Biochemist: The target is DD412_04660, a UPF0102 protein from Alphaproteobacteria, and this sequence may cover just one domain of it: MAISNLKTKQKYEQKGRFAERWAALFLQLKGYKILKRRYQNPLGEIDLILQKGRSIIFCEVKARRSLKTGLEAFSPHQQRRITNGARHFQTRHPAFQSYDYRFDYLIVYGWRCHHLKNAWQ

The starting binder is a nanobody, numbered sequentially along its chain: QVQLVETGGGLVQAGGSLRLSCAASGNISSLDIMGWFRQAPGKQRELVAAIPSGRKTAYADSVKGRFTISRDNTKGSVYLQMNSLKPEDTAVYYCAADDAGSWTLQWPYWGRGTQVTVSS

Structure prediction before any mutation:
Amino acid sequence: MAISNLKTKQKYEQKGRFAERWAALFLQLKGYKILKRRYQNPLGEIDLILQKGRSIIFCEVKARRSLKTGLEAFSPHQQRRITNGARHFQTRHPAFQSYDYRFDYLIVYGWRCHHLKNAWQ
Amino acid sequence: QVQLVETGGGLVQAGGSLRLSCAASGNISSLDIMGWFRQAPGKQRELVAAIPSGRKTAYADSVKGRFTISRDNTKGSVYLQMNSLKPEDTAVYYCAADDAGSWTLQWPYWGRGTQVTVSS
Repeated sequence: MAISNLKTKQKYEQKGRFAERWAALFLQLKGYKILKRRYQNPLGEIDLILQKGRSIIFCEVKARRSLKTGLEAFSPHQQRRITNGARHFQTRHPAFQSYDYRFDYLIVYGWRCHHLKNAWQ
Repeated sequence: QVQLVETGGGLVQAGGSLRLSCAASGNISSLDIMGWFRQAPGKQRELVAAIPSGRKTAYADSVKGRFTISRDNTKGSVYLQMNSLKPEDTAVYYCAADDAGSWTLQWPYWGRGTQVTVSS
């Protein structure tokens, strides 16, 4: 019983860590360059900052059991935090100021990913 | 601590095939995921195929159906079978690996690369 509960907690923690690795792998296979991981700024943390062509993409990664629960986890509060963090990134990286900025959502469930491009402004 | 060595590159005509091999040595028991990147002249390096712990293969759209990644866990080797090659596949191909201790997929281990040239 106690060993089973520990394995369950370890499985959830491992599943979250695998989801971040799987998200990064999925995006690299789609041609995105990862510029930053877990970008720290005064307003919090951005999971991934990516580049593709002349676009800079701020991507939030959510690991859930299903696509439906991933879509339901879409939080306006977190979206505002990431949007403000993107301004922080822009002021710190003047070489990218002429680039298009985009906010994406990536849902990881099992071994599948659902990538919502331009998921908020 | 982990060394990766690619072999099997060369010159081939369009429509042809090549098989790349990557031999891993050193502390290879810690490796979780292996993959193949490529870099064409003047382009960014791109991931083309990956195989985590031998469970599931994943491919870039540009190579799906033509390339097959496989892994021999006994030898610590990874392979890339490349069929129906196109001039656009011309690049230096790199074997890369990451270990289970890294949750951020940093790809700390790289081979020296092997040149693949596809003539039209």

Where does it sit?

Structural biologist: Mainly against a helical stretch of the target, where Trp22, Leu25 and Leu29 offer a nonpolar surface, with the basic Arg17, Arg21 and Lys30 around it and Arg37 on a nearby strand. All the structures and effects here are computed, and none has been checked by experiment. Each mutant is compared with the template, the best design up to that point.

Biochemist: The binder's Gln106, in CDR3, only grazes the target's Arg37. What does Q106E do?

Structural biologist: The modelled interaction is essentially unchanged. Glutamate could pair with an arginine, but this one stays at the fringe of Arg37 and forms no salt bridge.

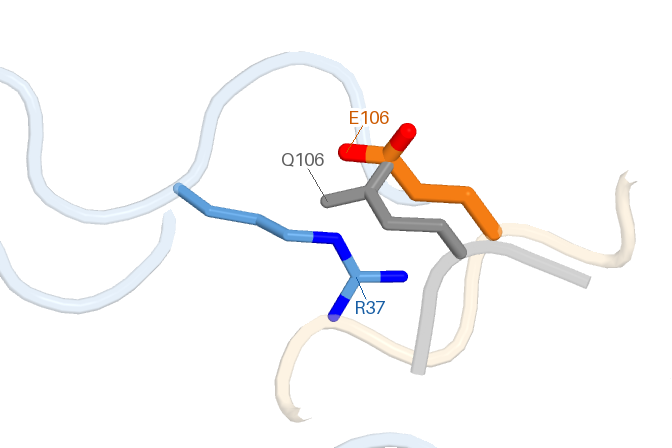
Q106E beside the target's Arg37, with the old side chain gray, the new one orange and target residues blue. Throughout, dashed lines are the polar contacts of just the one model drawn; the discussion ignores those that don't recur across predictions.

Biochemist: In CDR2, the binder's Tyr59 brushes the target's Leu29. What about Y59Q?

Structural biologist: That is a predicted loss. Glutamine brushes Leu29 too, and the binder's Lys64 no longer sits near the like-charged Lys30 of the target, so the contacts don't explain it. The ring may help support the nanobody's own structure.

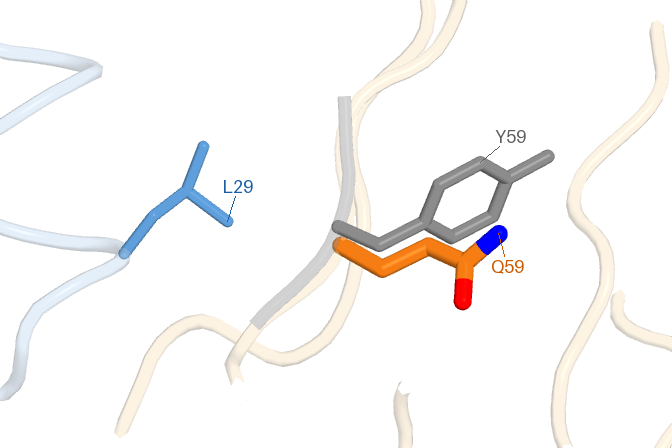
Y59Q with the target's Leu29.

Biochemist: Its neighbor Ala58 also has only a glancing contact with Leu29. How does A58L fare?

Structural biologist: It makes no real difference to predicted binding. Leucine reaches the target's Trp22, Leu25 and Leu29, while the binder's Arg55 replaces its Lys56 against the target's Trp111. Extra contact evidently need not bring a benefit, and the template stays.

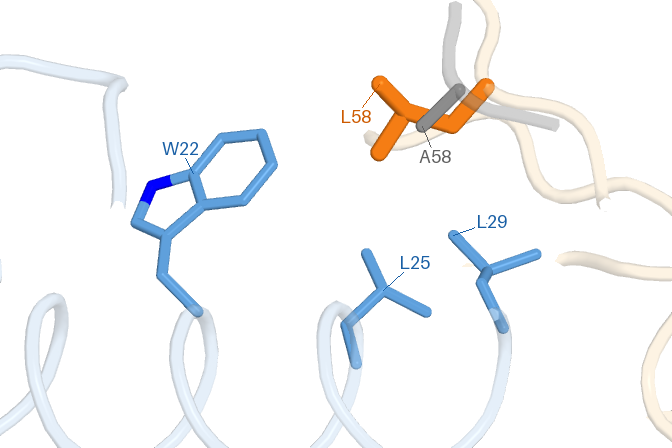
A58L with the target's Trp22, Leu25 and Leu29.

Biochemist: Thr104 in CDR3 rests against the target's Arg37 and makes a backbone hydrogen bond to it. What happens with T104M?

Structural biologist: By the model, it is about as likely to bind as the template. Methionine still lies against Arg37 but lacks the hydrogen bond. Its longer nonpolar chain may make up the difference.

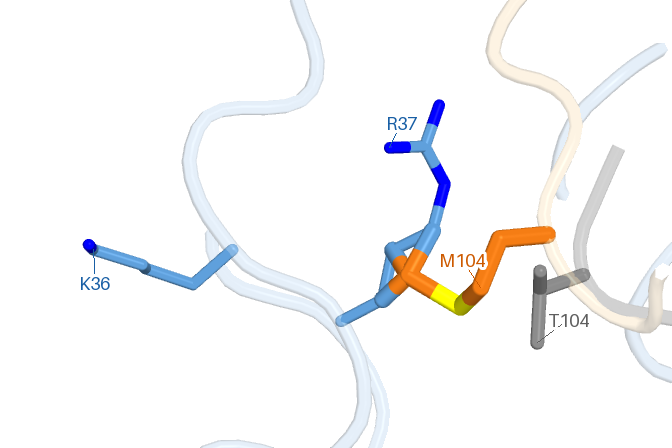
T104M with the target's Lys36 and Arg37.

Biochemist: And T104E, replacing that same threonine beside Arg37?

Structural biologist: It is predicted to weaken binding. Glutamate touches Arg37 without forming a salt bridge. The hydrogen bond goes, but it also goes with methionine, so an unpaired charge is the likelier problem.

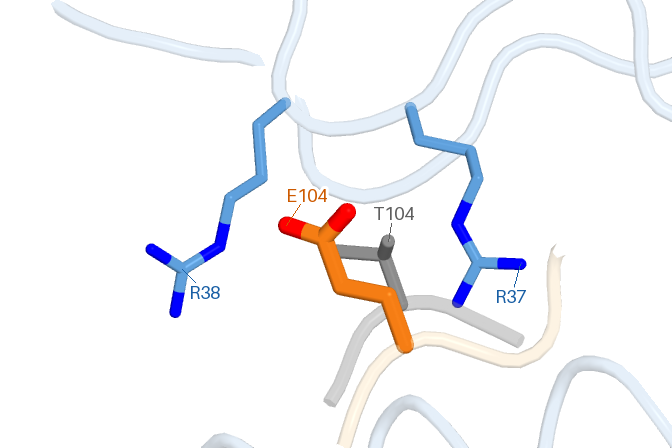
T104E with the target's Arg37 and Arg38.

Biochemist: Pro52 in CDR2 just reaches the target's Trp22. What does P52S do?

Structural biologist: The modelled interaction gets weaker. Serine holds no consistent contact with the target, and a small polar side chain is probably a poor partner for the tryptophan ring.

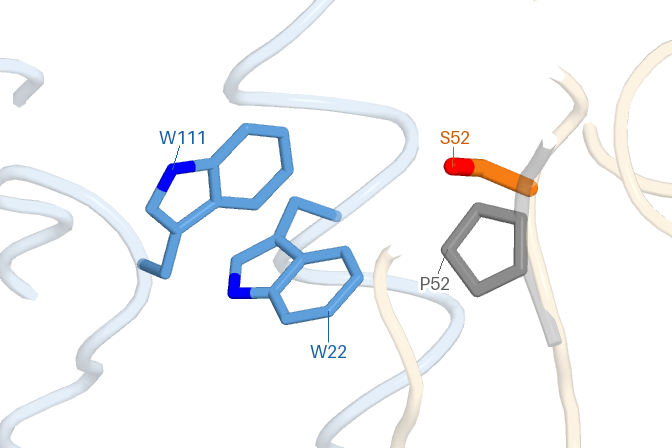
P52S with the target's Trp22 and Trp111.

Biochemist: Ala50, also in CDR2, sits against the target's Leu25. What about A50E?

Structural biologist: That is a large predicted loss, and the mutant cannot be placed reliably on the target. There are no trustworthy new contacts to read, but a larger, charged side chain would plausibly crowd this nonpolar spot and be costly to bury.

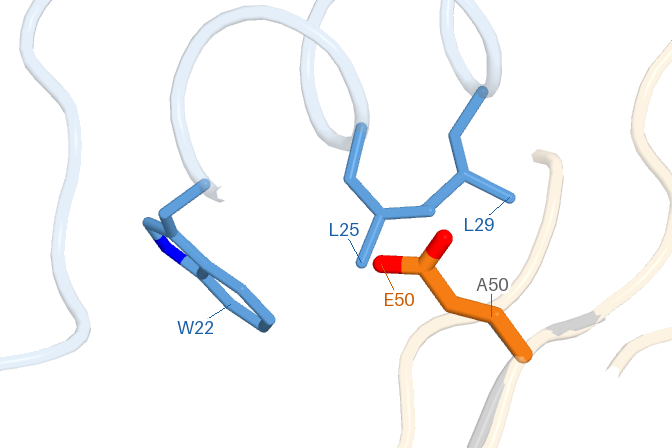
A50E, laid onto the template's pose, with the target's Trp22, Leu25 and Leu29.

Biochemist: Back at the binder's Tyr59, on the edge of Leu29, how does Y59F compare?

Structural biologist: Predicted binding holds steady, so the tyrosine stays. Phenylalanine makes the same faint contact. Taken with the glutamine mutant, this suggests that the aromatic ring matters and its hydroxyl is dispensable.

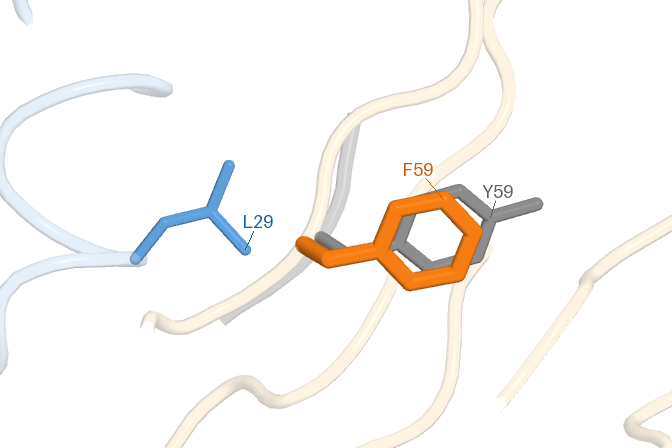
Y59F with the target's Leu29.

Biochemist: Trp103 in CDR3 leans on the target's Arg17. What comes of W103E?

Structural biologist: It is a predicted gain and becomes the template. Glutamate lies against both Arg17 and the target's Arg38, forming salt bridges with them. Unlike the glutamates at binder positions 104 and 106, it finds partners for its charge, which probably outweighs losing the ring.

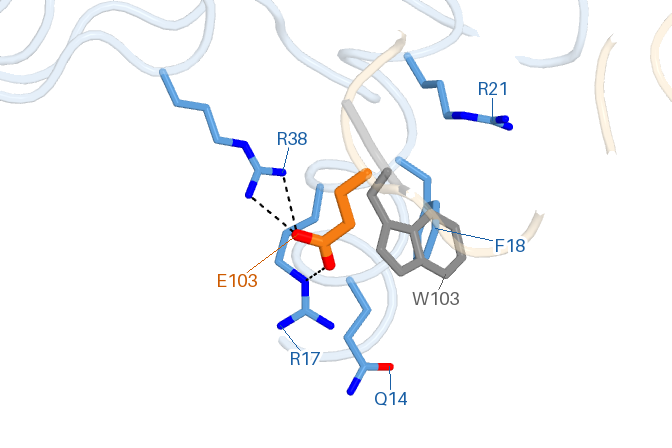
W103E with the target's Gln14, Arg17, Phe18, Arg21 and Arg38.

Biochemist: Asp32 in CDR1 forms a salt bridge with the target's Arg21. What does D32E do?

Structural biologist: It is expected to hurt. The salt bridge survives, and the binder's Pro52 even settles against the target's Leu25, so the contacts offer no clear cause. Perhaps the longer side chain reaches Arg21 with poorer geometry.

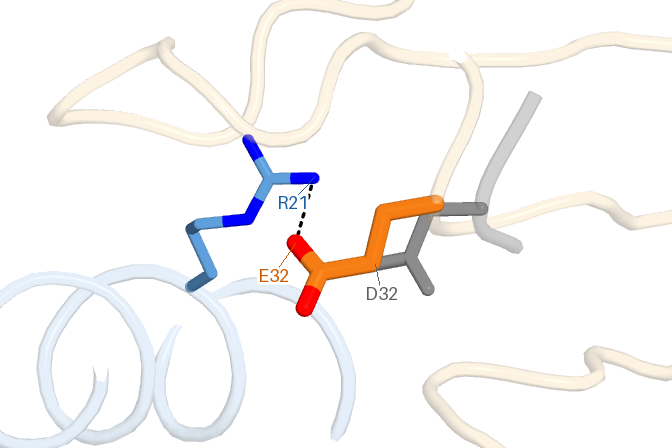
D32E with the target's Arg21.

Biochemist: In this template, the binder's Thr104 touches the target's Arg37 and Arg38. What about T104W?

Structural biologist: The modelled interaction gets stronger, and the change is carried forward alongside W103E. Tryptophan keeps both arginine contacts, extends to the target's Glu20, Asp47, Leu48 and Val61, and makes a backbone hydrogen bond to Arg37. Elsewhere, the binder's Ile33 meets Leu25, its Ala60 meets Leu29, and its Ser102 adds a hydrogen bond to Arg21. The broad ring seems to fill a recess that threonine and methionine leave open. The acidic residues there may also explain why glutamate is disfavored.

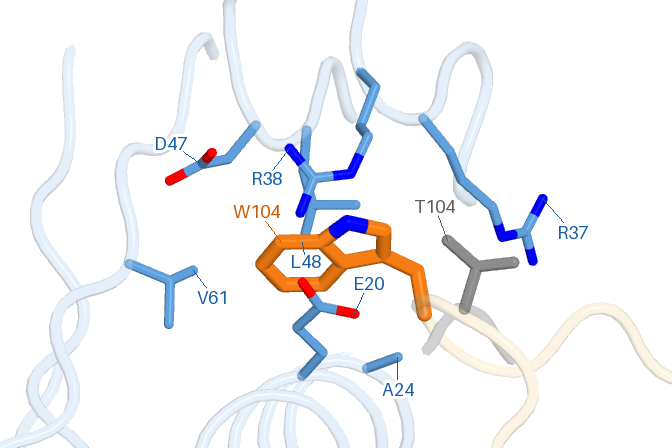
T104W with the target's Glu20, Ala24, Arg37, Arg38, Asp47, Leu48 and Val61.

Biochemist: The binder's Pro52 now lightly touches the target's Trp22 and Leu25. How does P52V fare?

Structural biologist: It is predicted to strengthen binding, so it joins the template. Valine nestles against the target's Trp22 and Trp111. The binder's Trp104 gains a backbone hydrogen bond to Glu20, although its Ile33 slips off Leu25 and its Leu105 off Arg21. A branched nonpolar side chain probably suits these tryptophans better than proline or serine does.

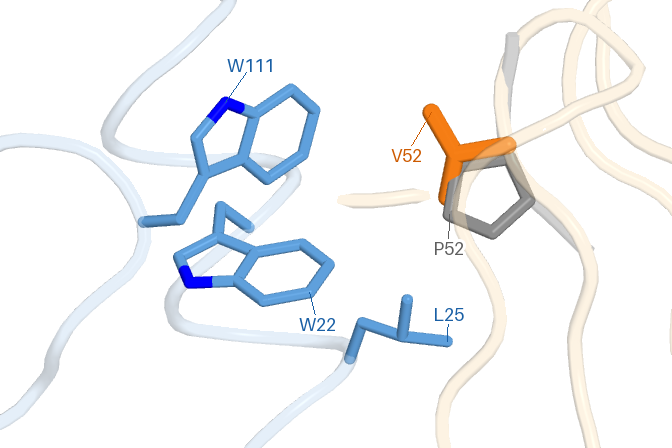
P52V with the target's Trp22, Leu25 and Trp111.

Biochemist: Leu105 in CDR3 lies against the target's Ala24 and Leu25, with a backbone hydrogen bond to Arg37. What does L105F do?

Structural biologist: This mutant is less likely to bind, by the model. Phenylalanine sits against the target's Ile34 and Arg37 instead, without the hydrogen bond. The binder's Ile33 regains Leu25, but its Val52 loses both tryptophans and its Asp98 loses a salt bridge to Arg21. The ring appears to fit leucine's space poorly and shift the binder.

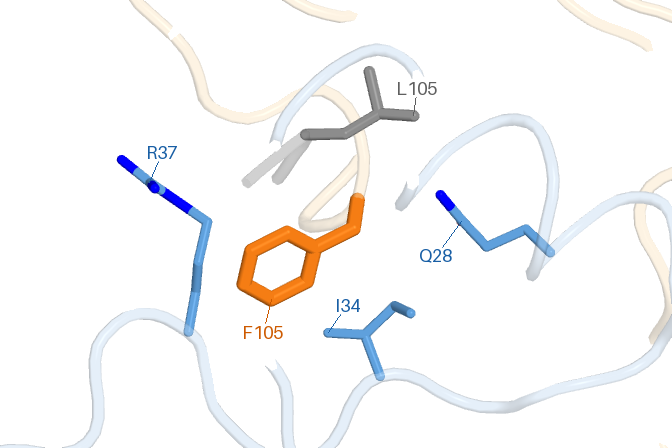
L105F, with the template laid onto the mutant's pose, and the target's Gln28, Ile34 and Arg37.

Biochemist: And L105V, putting a smaller side chain beside Ala24 and Leu25?

Structural biologist: Binding is predicted to weaken sharply. Valine touches the target's Arg21 and Ala24 but loses Leu25 and the hydrogen bond to Arg37. The binder's Ser102 also loses its hydrogen bonds to Arg21, and its Glu103 the salt bridge to Arg38. Valine may be too short to anchor the loop.

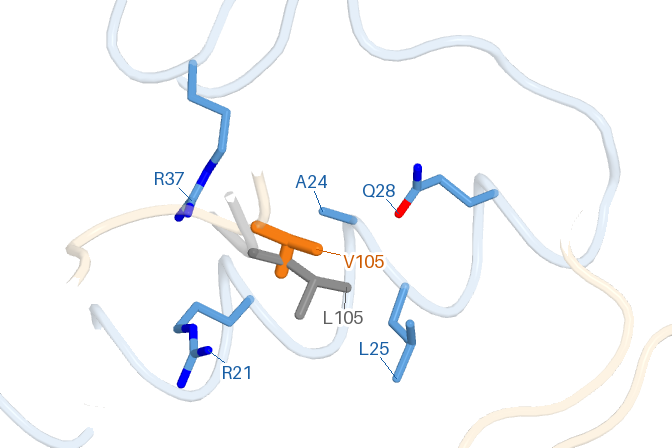
L105V with the target's Arg21, Ala24, Leu25, Gln28 and Arg37.

Biochemist: The binder's Trp104 spans the target's Glu20, Arg37, Arg38, Asp47, Leu48 and Val61. What happens with W104R?

Structural biologist: It is a predicted loss. Arginine touches only Arg37 and Arg38, bringing its positive charge close to the latter, and pairs with neither acid. The backbone hydrogen bonds at this position go, as do those from the binder's Ser102 to Arg21, though its Leu105 regains Arg21. This recess seems to favor a broad, neutral side chain over either charge.

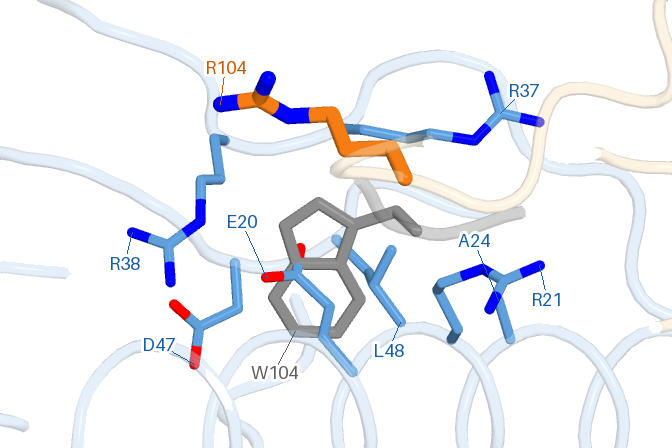
W104R with the target's Glu20, Arg21, Ala24, Arg37, Arg38, Asp47 and Leu48.

Biochemist: What about L105Y, again replacing the binder's leucine against Ala24 and Leu25?

Structural biologist: It is expected to hurt badly. Tyrosine contacts the target's Arg21 and Leu25, giving up Ala24 and the hydrogen bond to Arg37. The binder's Asp98 loses its salt bridge to Arg21, and its Asp99 and Ser102 their backbone hydrogen bonds there. A new bond from its Ala100 to Arg21 and a little added packing apparently don't compensate. With both larger and smaller residues disfavored, leucine's shape is probably what holds the loop in place.

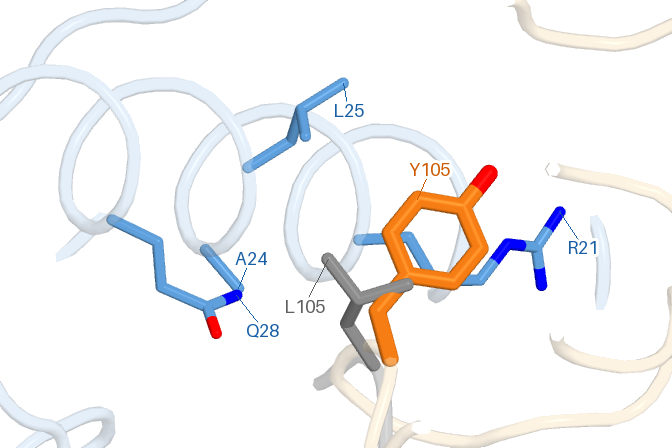
L105Y with the target's Arg21, Ala24, Leu25 and Gln28.

Biochemist: Asp99 in CDR3 makes a backbone hydrogen bond to the target's Arg21. What does D99I do?

Structural biologist: The modelled interaction stays much the same, and the template is kept. Isoleucine preserves the bond, which uses the binder's main chain and so presumably needs no acidic side chain.

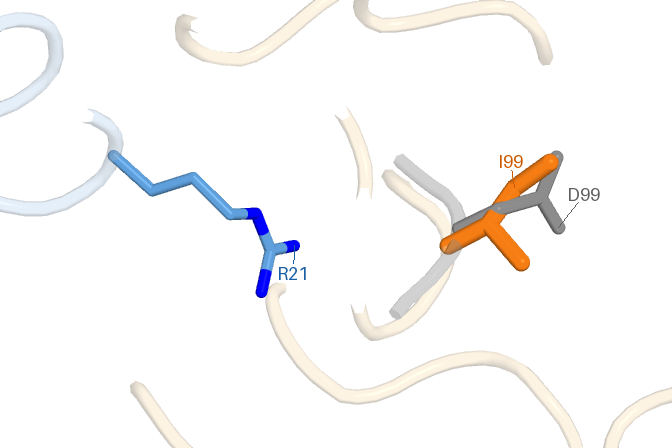
D99I with the target's Arg21.

Biochemist: Next door, the binder's Asp98 forms a salt bridge with Arg21. How does D98W fare?

Structural biologist: The modelled interaction gets much weaker. Tryptophan lies against the target's Arg21 and Leu25 but cannot form the salt bridge. The binder's Ser102 loses its hydrogen bonds to Arg21, and its Glu103 the bridge to Arg38. Lost charge and added bulk may both disturb the loop, and this mutant cannot separate the two.

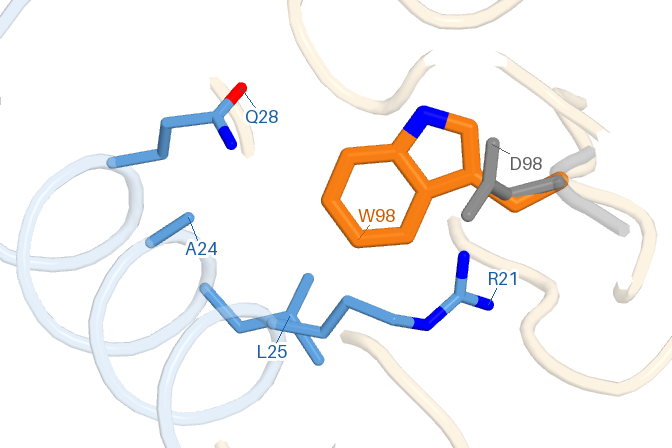
D98W with the target's Arg21, Ala24, Leu25 and Gln28.

Biochemist: Which design comes out best overall?

Structural biologist: The one carrying P52V+W103E+T104W. It has a confidently modelled interface and is a large predicted gain over the starting nanobody. Its sequence is: QVQLVETGGGLVQAGGSLRLSCAASGNISSLDIMGWFRQAPGKQRELVAAIVSGRKTAYADSVKGRFTISRDNTKGSVYLQMNSLKPEDTAVYYCAADDAGSEWLQWPYWGRGTQVTVSS

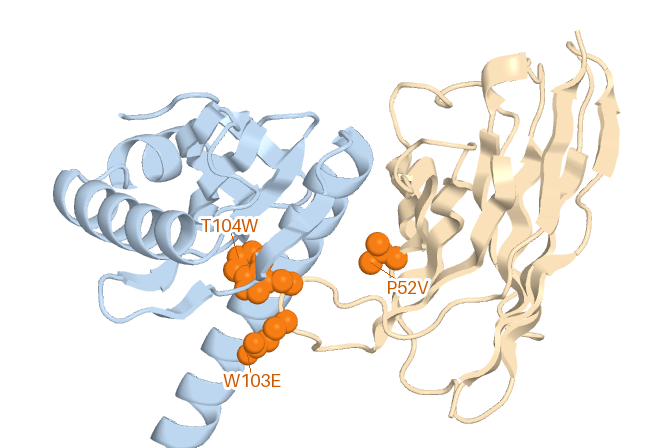
The final complex, with the target pale blue, the binder pale orange and the side chains that differ from the start as orange spheres.

Biochemist: So what does this target want from a binder?

Structural biologist: The predictions favor acids placed where they can pair with the target's arginines: the binder's Asp32 and Asp98 at Arg21, and Glu103 between Arg17 and Arg38. They also favor well-fitted neutral side chains: the broad Trp104 reaching the target's Leu48 and Val61, Leu105 against Ala24 and Leu25, the small Ala50 at Leu25, and Val52 against Trp22 and Trp111. An aromatic ring is preferred at binder position 59, while positions 58, 99 and 106 tolerate the changes tried.

By the model, the things to avoid in the binder are a charge at 104, glutamate at 50, serine at 52, a longer acid at 32, a bulky neutral ring at 98, and either valine or an aromatic residue at 105. The changes predicted to hurt most in CDR3 also strip contacts from their neighbors, so a side chain there should suit both the target surface and the shape of the loop.